Designing an antibody Fv against a MoaD/ThiS family protein

The binder covers a patch of strands and loops on a MoaD/ThiS family protein from Methanomicrobiaceae. This surface combines a run of basic residues, an acidic loop and several hydrophobic side chains. All structures and outcomes here are computed, so every statement about binding is a prediction drawn from a modeled interface.

Target sequence: MVSIEITVFARFKETFGGLRKLEISEDKCRDFSVKDALLKLCSETEGGYEVLFDSDEEILDSVLLMHNKKRISAGDADDIIIQDGDGIVLYPPVSGG

Starting design: VH: EVQLLQSGAELVRPGALVKLSCKASGFDFTNLDIHWVKQRPEQGLEWFGWIIPEIGAAIYDPKFQGKASITADTSSNTAYLQLSSLTSEDTAVYYCAGDLFDDTEIDYWGQGTSVTVSS VL: DVLMTQTPLSLPVSLGDQASISCRSSQSLLQYDGNNYLEWYLQKPGQSPKLLIYKASNRFSGVPDRFSGSGSGTDFTLKISRVEAEDLGVYYCFQNRTNRLTFGGGTKLEIK

The two are predicted to dock like this:
């Protein structure tokens, strides 16, 4: 069993709450990406999909991501395979630097 | 280069609250992720949380939730650690430490702040 | 949480000796990108910790080449080829692969 945590900040808390824990069976996580984790989160959360994704299943520009303290792009999210104990952070863009 | 300067030693009573500071200089604070590390007398190092100053978002080891509150003020380039309901278990040196945004290694350390909780 | 176990707890050496410190993690520190997310720190008496090695084997800037890190997965080693007096202190391994970062218990390097 692989366990990951998704920490959600700012306006995304209204949809997802603050901290979400996802459990994935080991036989299913061999190719389970960060993007797959977000899709799973959305499947478990009413209204979640429209908050994170557009109609083409692309992560919205309004969604910023970290994986284990590294900021990642939407493209990276599909290529990064999750492992047990991983953390994902979701937050919106902030104004200014 | 980045320097992290921490506030001075604290002598406090059990049950009190203390707020420690960690001021960054030499770099834009929003380009650092700030970690907090505890070291009890003659004991090892214990990481207990970090903050993303750009968004004010803190992530904690569960053992420290409710005990520690990590915040940041980007206008003053300062991170804060607030410790509540102090007991003798909280007597320690507290380090702030930083990595550059998107790095994984922690390569900048403050000098540490000694907190002593006396009965 | 990832448990990090260091051995030995204390390592007495003579100046000029080779020293070897072991670190074992309860989970693999090898990430999908091929890197092992294991760091080594030295804390000299009365000082803050100082980064020596990152990603298991890369020396941090300014660290003498007598320090070397090796290992992969769950087993890692820090070696000092010729111990000098300035190397005295406590060595910590540290993992940063997971969401909750953990230090080893430390190894005290003592002269003599």
């Amino acid at each position: 069993m692989v366990s990951i945590e998704i920490t959600v900040f700012a306006r995304f808390k209204e949809t997802f709450g603050g901290l979400r824990k996802l459990e994935i069976s080991e036989d299913k996580c061999r190719d389970f990406s960060v993007k797959d984790a977000l899709l799973k989160l959305c499947s478990e959360t009413e209204g979640g999909y429209e908050v994170l994704f557009d109609s083409d299943e692309e992560i919205l520009d309004s969604v910023l991501l970290m994986h284990n303290k590294k900021r990642i792009s939407a493209g990276d999210a599909d290529d990064i395979i999750i492992q047990d104990g991983d953390g994902i952070v979701l937050y919106p863009p902030v104004s200014g630097g | 280069e980045v320097q992290l300067l921490q506030s001075g030693a604290e002598l406090v009573r059990p049950g009190a609250l203390v707020k420690l500071s960690c001021k960054a200089s030499g770099f834009d604070f929003t380009n650092l992720d700030i970690h907090w590390v505890k070291q009890r007398p003659e004991q090892g190092l214990e990481w207990f949380g970090w903050i993303i100053p750009e968004i004010g978002a803190a992530i904690y080891d569960p053992k420290f939730q409710g005990k520690a509150s990590i915040t940041a003020d980007t206008s003053s380039n300062t991170a804060y650690l607030q410790l509540s309901s102090l007991t003798s278990e909280d007597t320690a040196v507290y380090y702030c430490a930083g990595d550059l945004f998107d790095d994984t290694e922690i390569d900048y350390w403050g000098q540490g702040t000694s907190v002593t909780v006396s009965s | 949480d990832v448990l990090m176990t260091q051995t030995p707890l204390s390592l007495p050496v003579s100046l000029g000796d080779q020293a070897s410190i072991s670190c074992r993690s309860s989970q693999s520190l090898l990430q999908y990108d091929g890197n092992n997310y294991l760091e080594w720190y030295l804390q000299k008496p009365g000082q803050s910790p100082k980064l020596l090695i990152y990603k298991a084997s890369n020396r941090f800037s300014g660290v003498p080449d007598r320090f070397s890190g090796s290992g992969s997965g769950t087993d890692f080693t820090l070696k000092i080829s010729r111990v000098e007096a300035e190397d005295l202190g406590v060595y910590y391994c540290f993992q940063n692969r997971t969401n909750r970062l953990t230090f080893g218990g430390g190894t005290k390097l003592e002269i003599k």

Heavy-chain residues carry the prefix H:, light-chain residues L:, and target residues none. Numbering is sequential along each chain. Each round alters the parent sequence, the best design so far, and its changes carry forward only if predicted binding improves.

At the start, CDR-H2 lies against Phe9, Met66, Tyr91 and Val94, and CDR-H3 against Lys70 and Arg71. CDR-L1 meets Ile80 and Gln83, while CDR-L3 reaches Glu5, Asn68, Lys69 and the stretch from Gln83 to Gly87.

1. What happens when H:Ala57 to His and H:Ile59 to Leu in CDR-H2 join L:Asn96 to Arg and L:Asn99 to His in CDR-L3? Predicted binding is reduced. H:His57 still rests on Phe9 and H:Leu59 settles against Thr7, but L:Arg96 finds no lasting partner. L:His99 loses the asparagine's hydrogen bond to Glu5 and makes a backbone hydrogen bond with Lys69. With four changes together, none can be singled out.

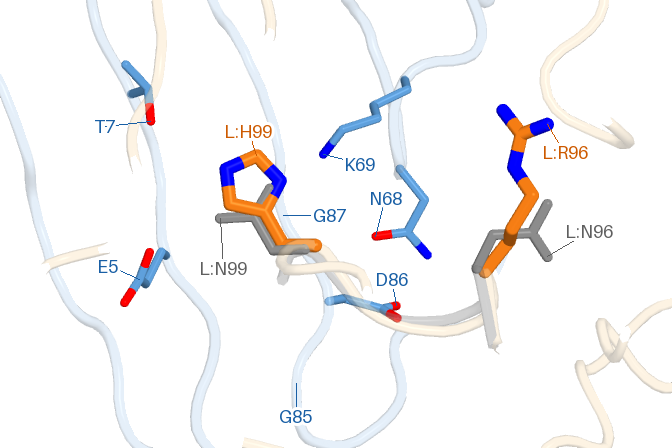
L:Asn99 to His and L:Asn96 to Arg near Glu5, Lys69 and Gly87, with old side chains gray, new ones orange and target residues blue. Dashes in these pictures mark polar contacts in a single prediction; the description keeps to bonds found in a majority of the models.

2. How does H:Asp33 to Val, in CDR-H1, fare? Predicted binding is essentially unchanged. The aspartate only grazes Lys69, and valine makes no stable contact, so there seems to be little to lose. Elsewhere, H:Glu54 pairs with Arg71 and H:Ile59 meets Thr7, while L:Leu101 leaves Lys69.

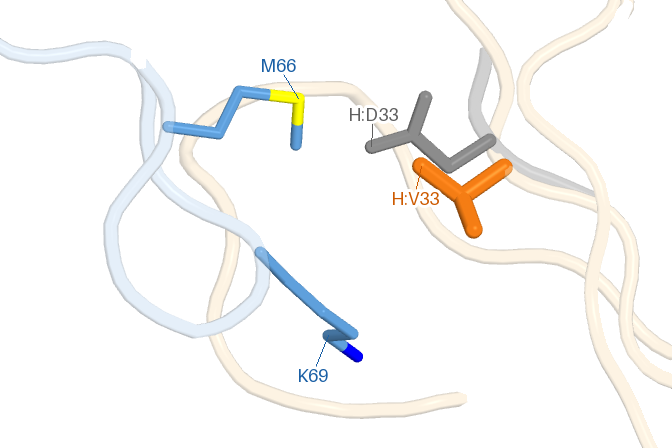
H:Asp33 to Val, with Met66 and Lys69.

3. What does L:Arg100 to Thr do in CDR-L3? It reduces predicted binding. Arginine forms a salt bridge with Glu5, whereas the short threonine has no regular contact with the target. A new bridge appears between H:Asp99 and Lys69. Losing Glu5 may contribute, though one replacement cannot separate the role of charge from that of side-chain shape.

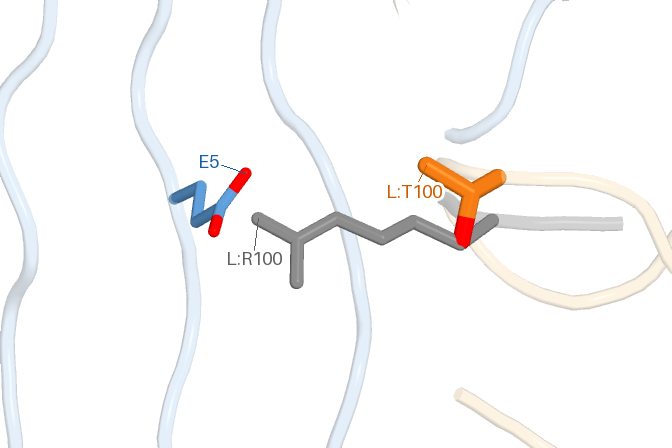
L:Arg100 to Thr, with Glu5.

4. How does the design respond to H:Ala57 to Gly in CDR-H2? Predicted binding is improved, and this becomes the parent sequence. Alanine leans on Phe9, which glycine hardly reaches. H:Glu54 gains a salt bridge to Arg71 and H:Ile59 packs against Thr7, but both also appeared in round 2 without benefit. Glycine may give the loop room or backbone freedom to settle.

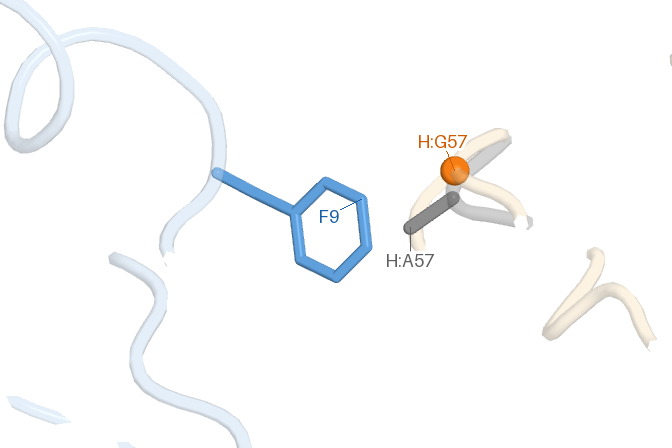
H:Ala57 to Gly, with Phe9.

5. What follows from H:Asp102 to Asn in CDR-H3? Predicted binding stays about level. A salt bridge to Arg71 gives way to a hydrogen bond with that residue's backbone. The similarly sized amide keeps a polar link, suggesting that the negative charge is dispensable here.

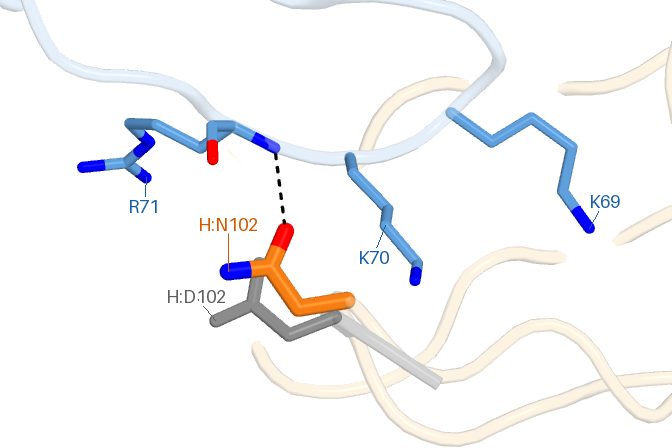
H:Asp102 to Asn, with Lys69, Lys70 and Arg71.

6. And the neighboring change, H:Phe101 to Tyr? Again, predicted binding is about the same. Both rings lie against Arg71, as aromatic faces often do with arginine, and the added hydroxyl gains no hydrogen bond to the target. Contacts from H:Ile59 to Thr7 and L:Gln27 to Asp84 drop out at little apparent cost.

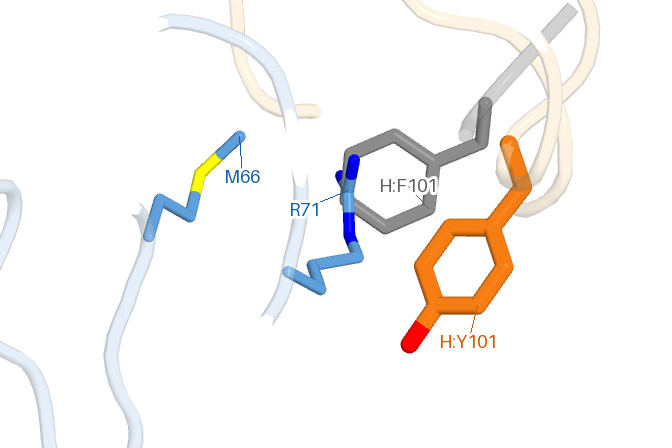
H:Phe101 to Tyr, with Met66 and Arg71.

7. What comes of combining H:Glu54 to Val, H:Gly57 to Ile, L:Tyr32 to Lys and L:Arg97 to Thr? Predicted binding is sharply reduced, and the complex cannot be modeled with confidence. In the parent, H:Glu54 pairs with Arg71 and L:Tyr32 lies against His67 and Ile80. L:Arg97 forms a salt bridge with Asp86 and hydrogen bonds involving Asn68 and the Asp84 backbone. Replacing several anchors while adding bulk near Phe9 may be too much at once.

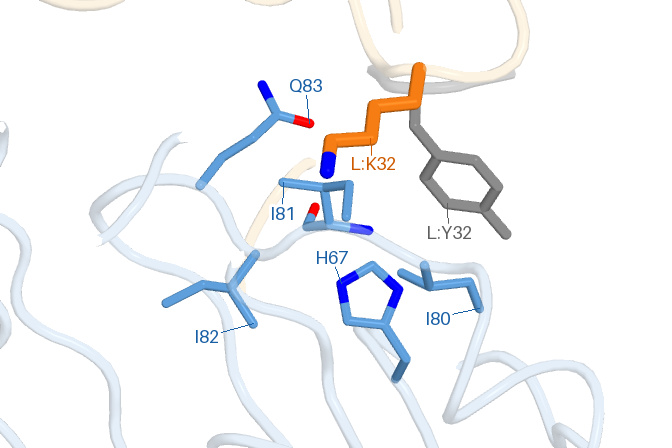
L:Tyr32 to Lys, laid onto the parent's pose near His67, Ile80 and Gln83.

8. Where does H:Gly57 to Asp lead on its own? To reduced predicted binding. Aspartate presses against Phe9, which glycine only brushes, while H:Ile59 loses Thr7 and hydrogen bonds to Asp84 and Glu5 disappear. A carboxylate is a poor partner for a nonpolar ring, but since glycine also beats alanine, the position probably prefers no side chain at all.

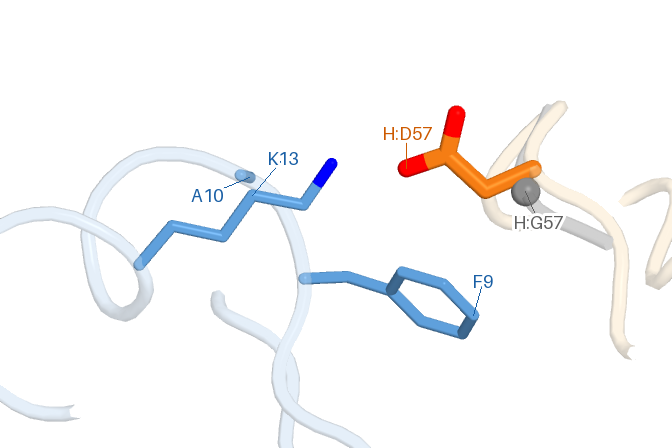
H:Gly57 to Asp, with Phe9, Ala10 and Lys13.

9. What is the effect of H:Phe101 to Leu, L:Tyr32 to Phe, L:Arg97 to Val and L:Leu101 to Ile together? Predicted binding is greatly reduced, with no reliable placement of the binder. The original residues contact Arg71, His67 and Ile80, the acidic loop, and Lys69, respectively. Three swaps are fairly conservative, so the loss of L:Arg97 is a natural suspect, although this round cannot isolate it.

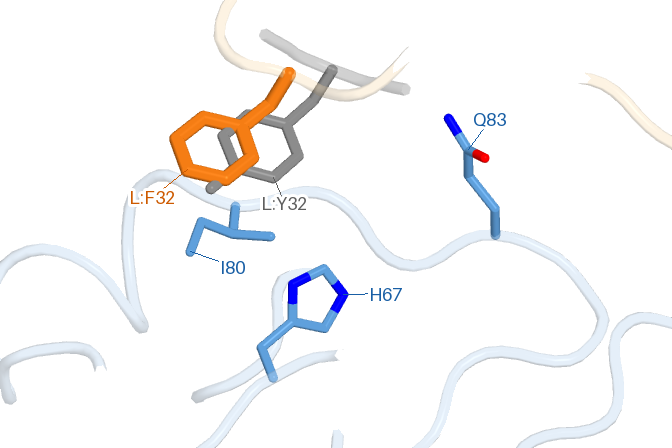
L:Tyr32 to Phe, with His67, Ile80 and Gln83.

10. How does L:Arg100 to Phe turn out? Predicted binding is reduced by a wide margin. The salt bridge is replaced by a ring pressed against Glu5. Nearby, L:Asn99 loses its hydrogen bond to Glu5 and L:Thr98 leaves Gly85. The bulky ring plausibly crowds the carboxylate and unsettles CDR-L3.

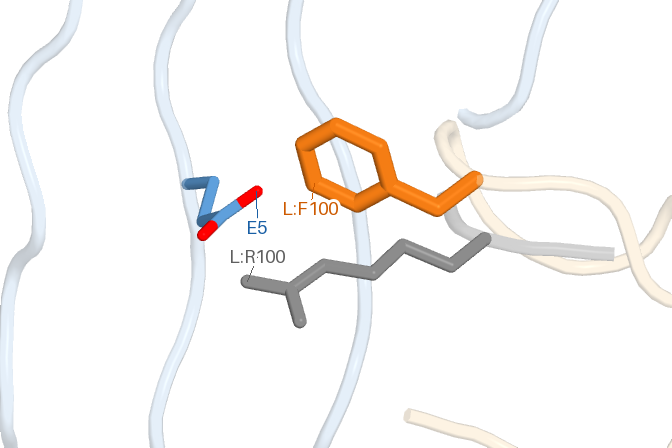
L:Arg100 to Phe, with Glu5.

11. What about H:Pro53 to Val in CDR-H2? This improves predicted binding and gives a new parent sequence. Neither residue keeps contact with the target. Elsewhere, H:Phe101 gains a backbone hydrogen bond with Arg71 and L:Tyr32 loses one with Gln83. That exchange does not explain the gain; releasing proline's backbone constraint may help indirectly.

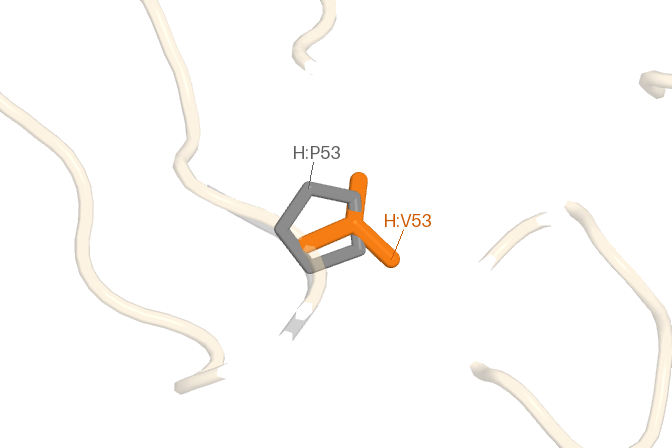
H:Pro53 to Val, with no target residue close enough to be drawn.

12. What does this parent make of L:Arg100 to Ile? Predicted binding is practically unchanged. The Glu5 salt bridge disappears and isoleucine has no steady partner, while L:Gln31 gains a hydrogen bond to His67. The bridge therefore appears dispensable in this setting. The new bond or the altered parent might account for the contrast with threonine, but the contacts do not settle it.

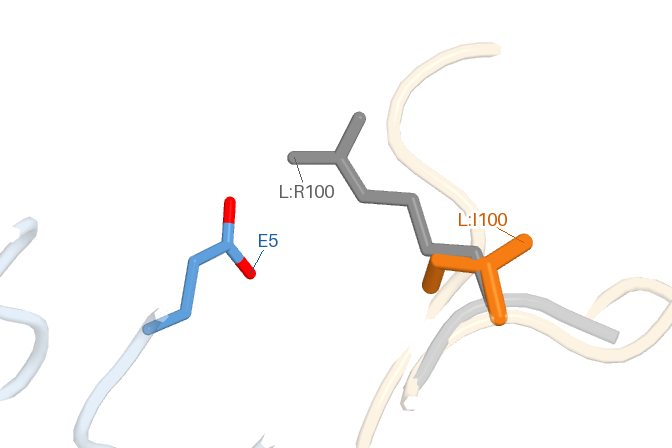
L:Arg100 to Ile, with Glu5.

13. What results from H:Asp33 to Asn, L:Leu30 to Arg, L:Arg97 to Phe and L:Asn99 to Asp? Predicted binding is much reduced, and the model gives no trustworthy arrangement. In the parent, H:Asp33 now pairs with Arg71, L:Leu30 hydrogen-bonds to Gln83 through the backbone, L:Arg97 holds the acidic loop and L:Asn99 rests on Gly87. Removing a positive charge there while adding a negative one probably suits this surface poorly, though any of the four changes could contribute.

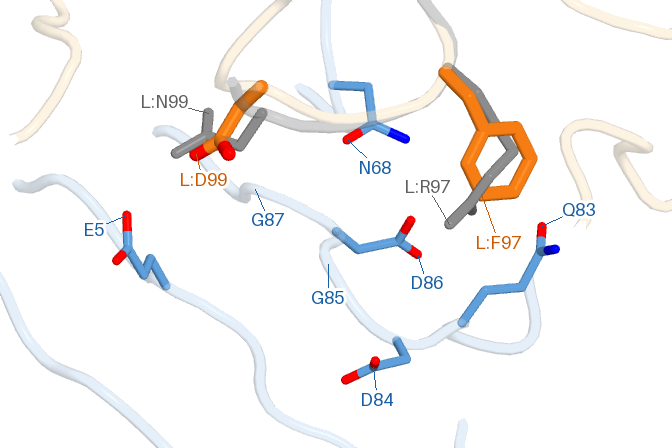
L:Asn99 to Asp and L:Arg97 to Phe, laid onto the parent's pose near Glu5, Asn68, Asp86 and Gly87.

14. How do H:Asn31 to Lys, H:Asp33 to Tyr, L:Gln31 to Asp and L:Thr98 to Gly work out together? Predicted binding is improved, and all four enter the parent sequence. H:Tyr33 gives up the Arg71 salt bridge but packs against Met66 and Lys69 and hydrogen-bonds to the Lys69 backbone. Where glutamine made only glancing contacts, L:Asp31 hydrogen-bonds to Asn68 and pairs with Lys70, despite the like charge of Asp86 nearby. L:Gly98 loses threonine's packing on Gly85, and H:Lys31, like the asparagine, stays off the target. The tyrosine and aspartate look the likeliest contributors, but the gain belongs to the set.

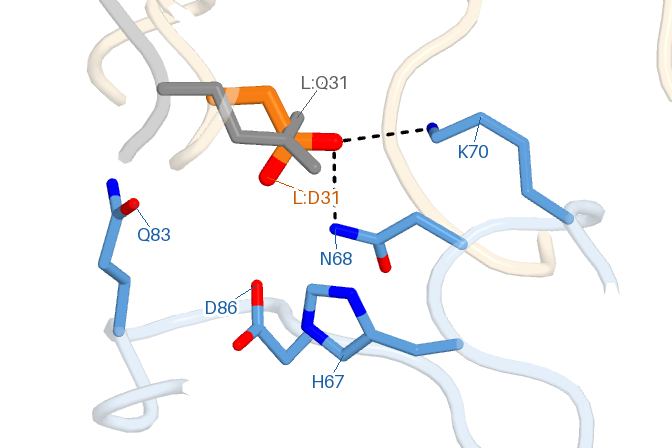
L:Gln31 to Asp, with His67, Asn68, Lys70, Gln83 and Asp86.

15. What does L:Asn99 to Glu bring to CDR-L3? Predicted binding is reduced. Glutamate still rests on Gly87 but loses asparagine's hydrogen bond to the Ile88 backbone, and the bridge from H:Asp99 to Lys69 also goes. A small neutral amide probably fits this spot near Glu5 better than a longer acid.

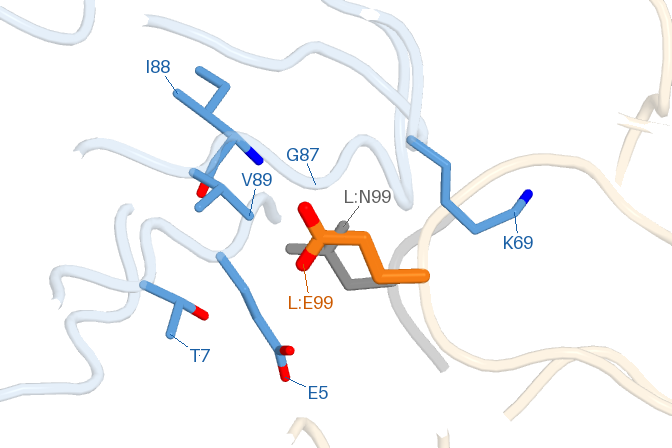
L:Asn99 to Glu, with Glu5, Gly87 and Ile88.

16. What happens with L:Asp31 to Pro in CDR-L1? The change reduces predicted binding. Proline only skims Gln83, giving up both the Asn68 hydrogen bond and the Lys70 salt bridge. L:Tyr32 gains contacts with Ile81 and Gln83, but H:Tyr33 leaves Met66. This suggests that the aspartate's polar links matter, although proline may also reshape the loop.

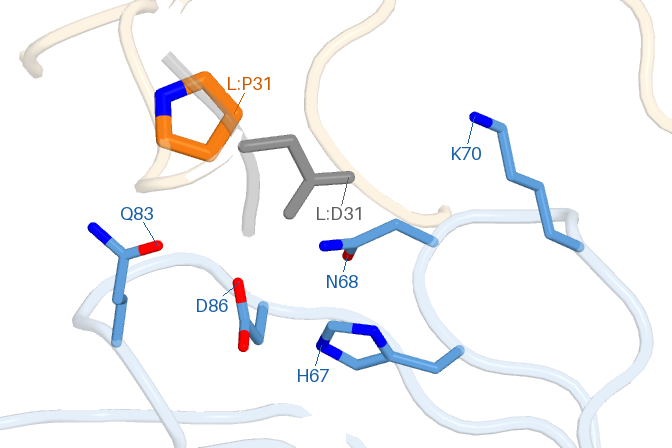
L:Asp31 to Pro, with Asn68, Lys70, Gln83 and Asp86.

17. How does L:Arg97 to Met fare in CDR-L3? Predicted binding is reduced. Methionine is long but uncharged, and merely brushes Asn68, Gln83 and Asp86. The salt bridge to Asp86 and the hydrogen bond to the Asp84 backbone are lost. This single change supports the idea that the acidic loop needs arginine's charged, hydrogen-bonding tip.

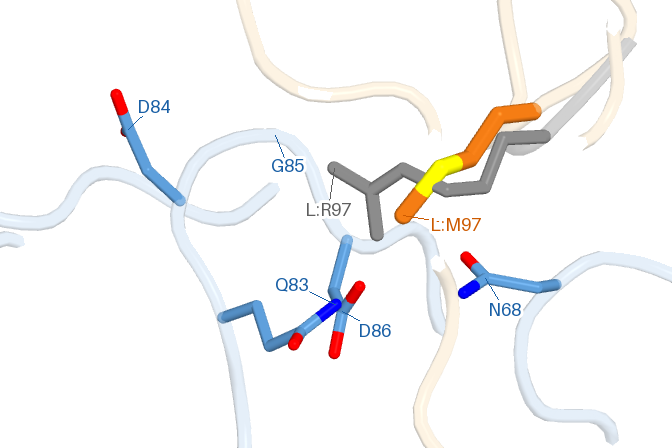
L:Arg97 to Met, with Asn68, Gln83, Asp84 and Asp86.

The best design is the one from round 14. It carries H:Asn31 to Lys, H:Asp33 to Tyr, H:Pro53 to Val, H:Ala57 to Gly, L:Gln31 to Asp and L:Thr98 to Gly. Its predicted binding is greatly improved over the start, and its interface is modeled with confidence.

Final design: VH: EVQLLQSGAELVRPGALVKLSCKASGFDFTKLYIHWVKQRPEQGLEWFGWIIVEIGGAIYDPKFQGKASITADTSSNTAYLQLSSLTSEDTAVYYCAGDLFDDTEIDYWGQGTSVTVSS VL: DVLMTQTPLSLPVSLGDQASISCRSSQSLLDYDGNNYLEWYLQKPGQSPKLLIYKASNRFSGVPDRFSGSGSGTDFTLKISRVEAEDLGVYYCFQNRGNRLTFGGGTKLEIK

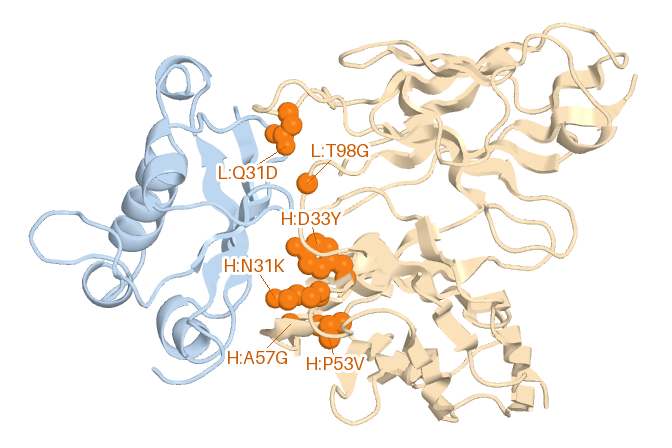
The whole final complex, with the target pale blue, the binder pale orange and side chains that differ from the start as orange spheres.

The predictions favor a binder that matches this target's charges locally: L:Arg97 at Asp84 and Asp86, L:Asp31 at Asn68 and Lys70, and the neutral L:Asn99 at Gly87 and Ile88. Aromatic and hydrophobic side chains carry much of the rest, with H:Tyr33, H:Trp50 and H:Ile52 over Met66 and Lys69, H:Ile55 and H:Ile59 around Phe9, and L:Tyr32 on His67 and Ile80. Beside Arg71, H:101 accepts phenylalanine or tyrosine, and H:102 aspartate or asparagine. CDR-H2 does better with glycine at H:57 and valine at H:53.

The predictions argue against replacing L:Arg97, adding a side chain at H:57, or placing glutamate at L:99 or proline at L:31. Facing Glu5, L:100 takes arginine or, in the one parent tested, isoleucine, while threonine and especially phenylalanine are best avoided.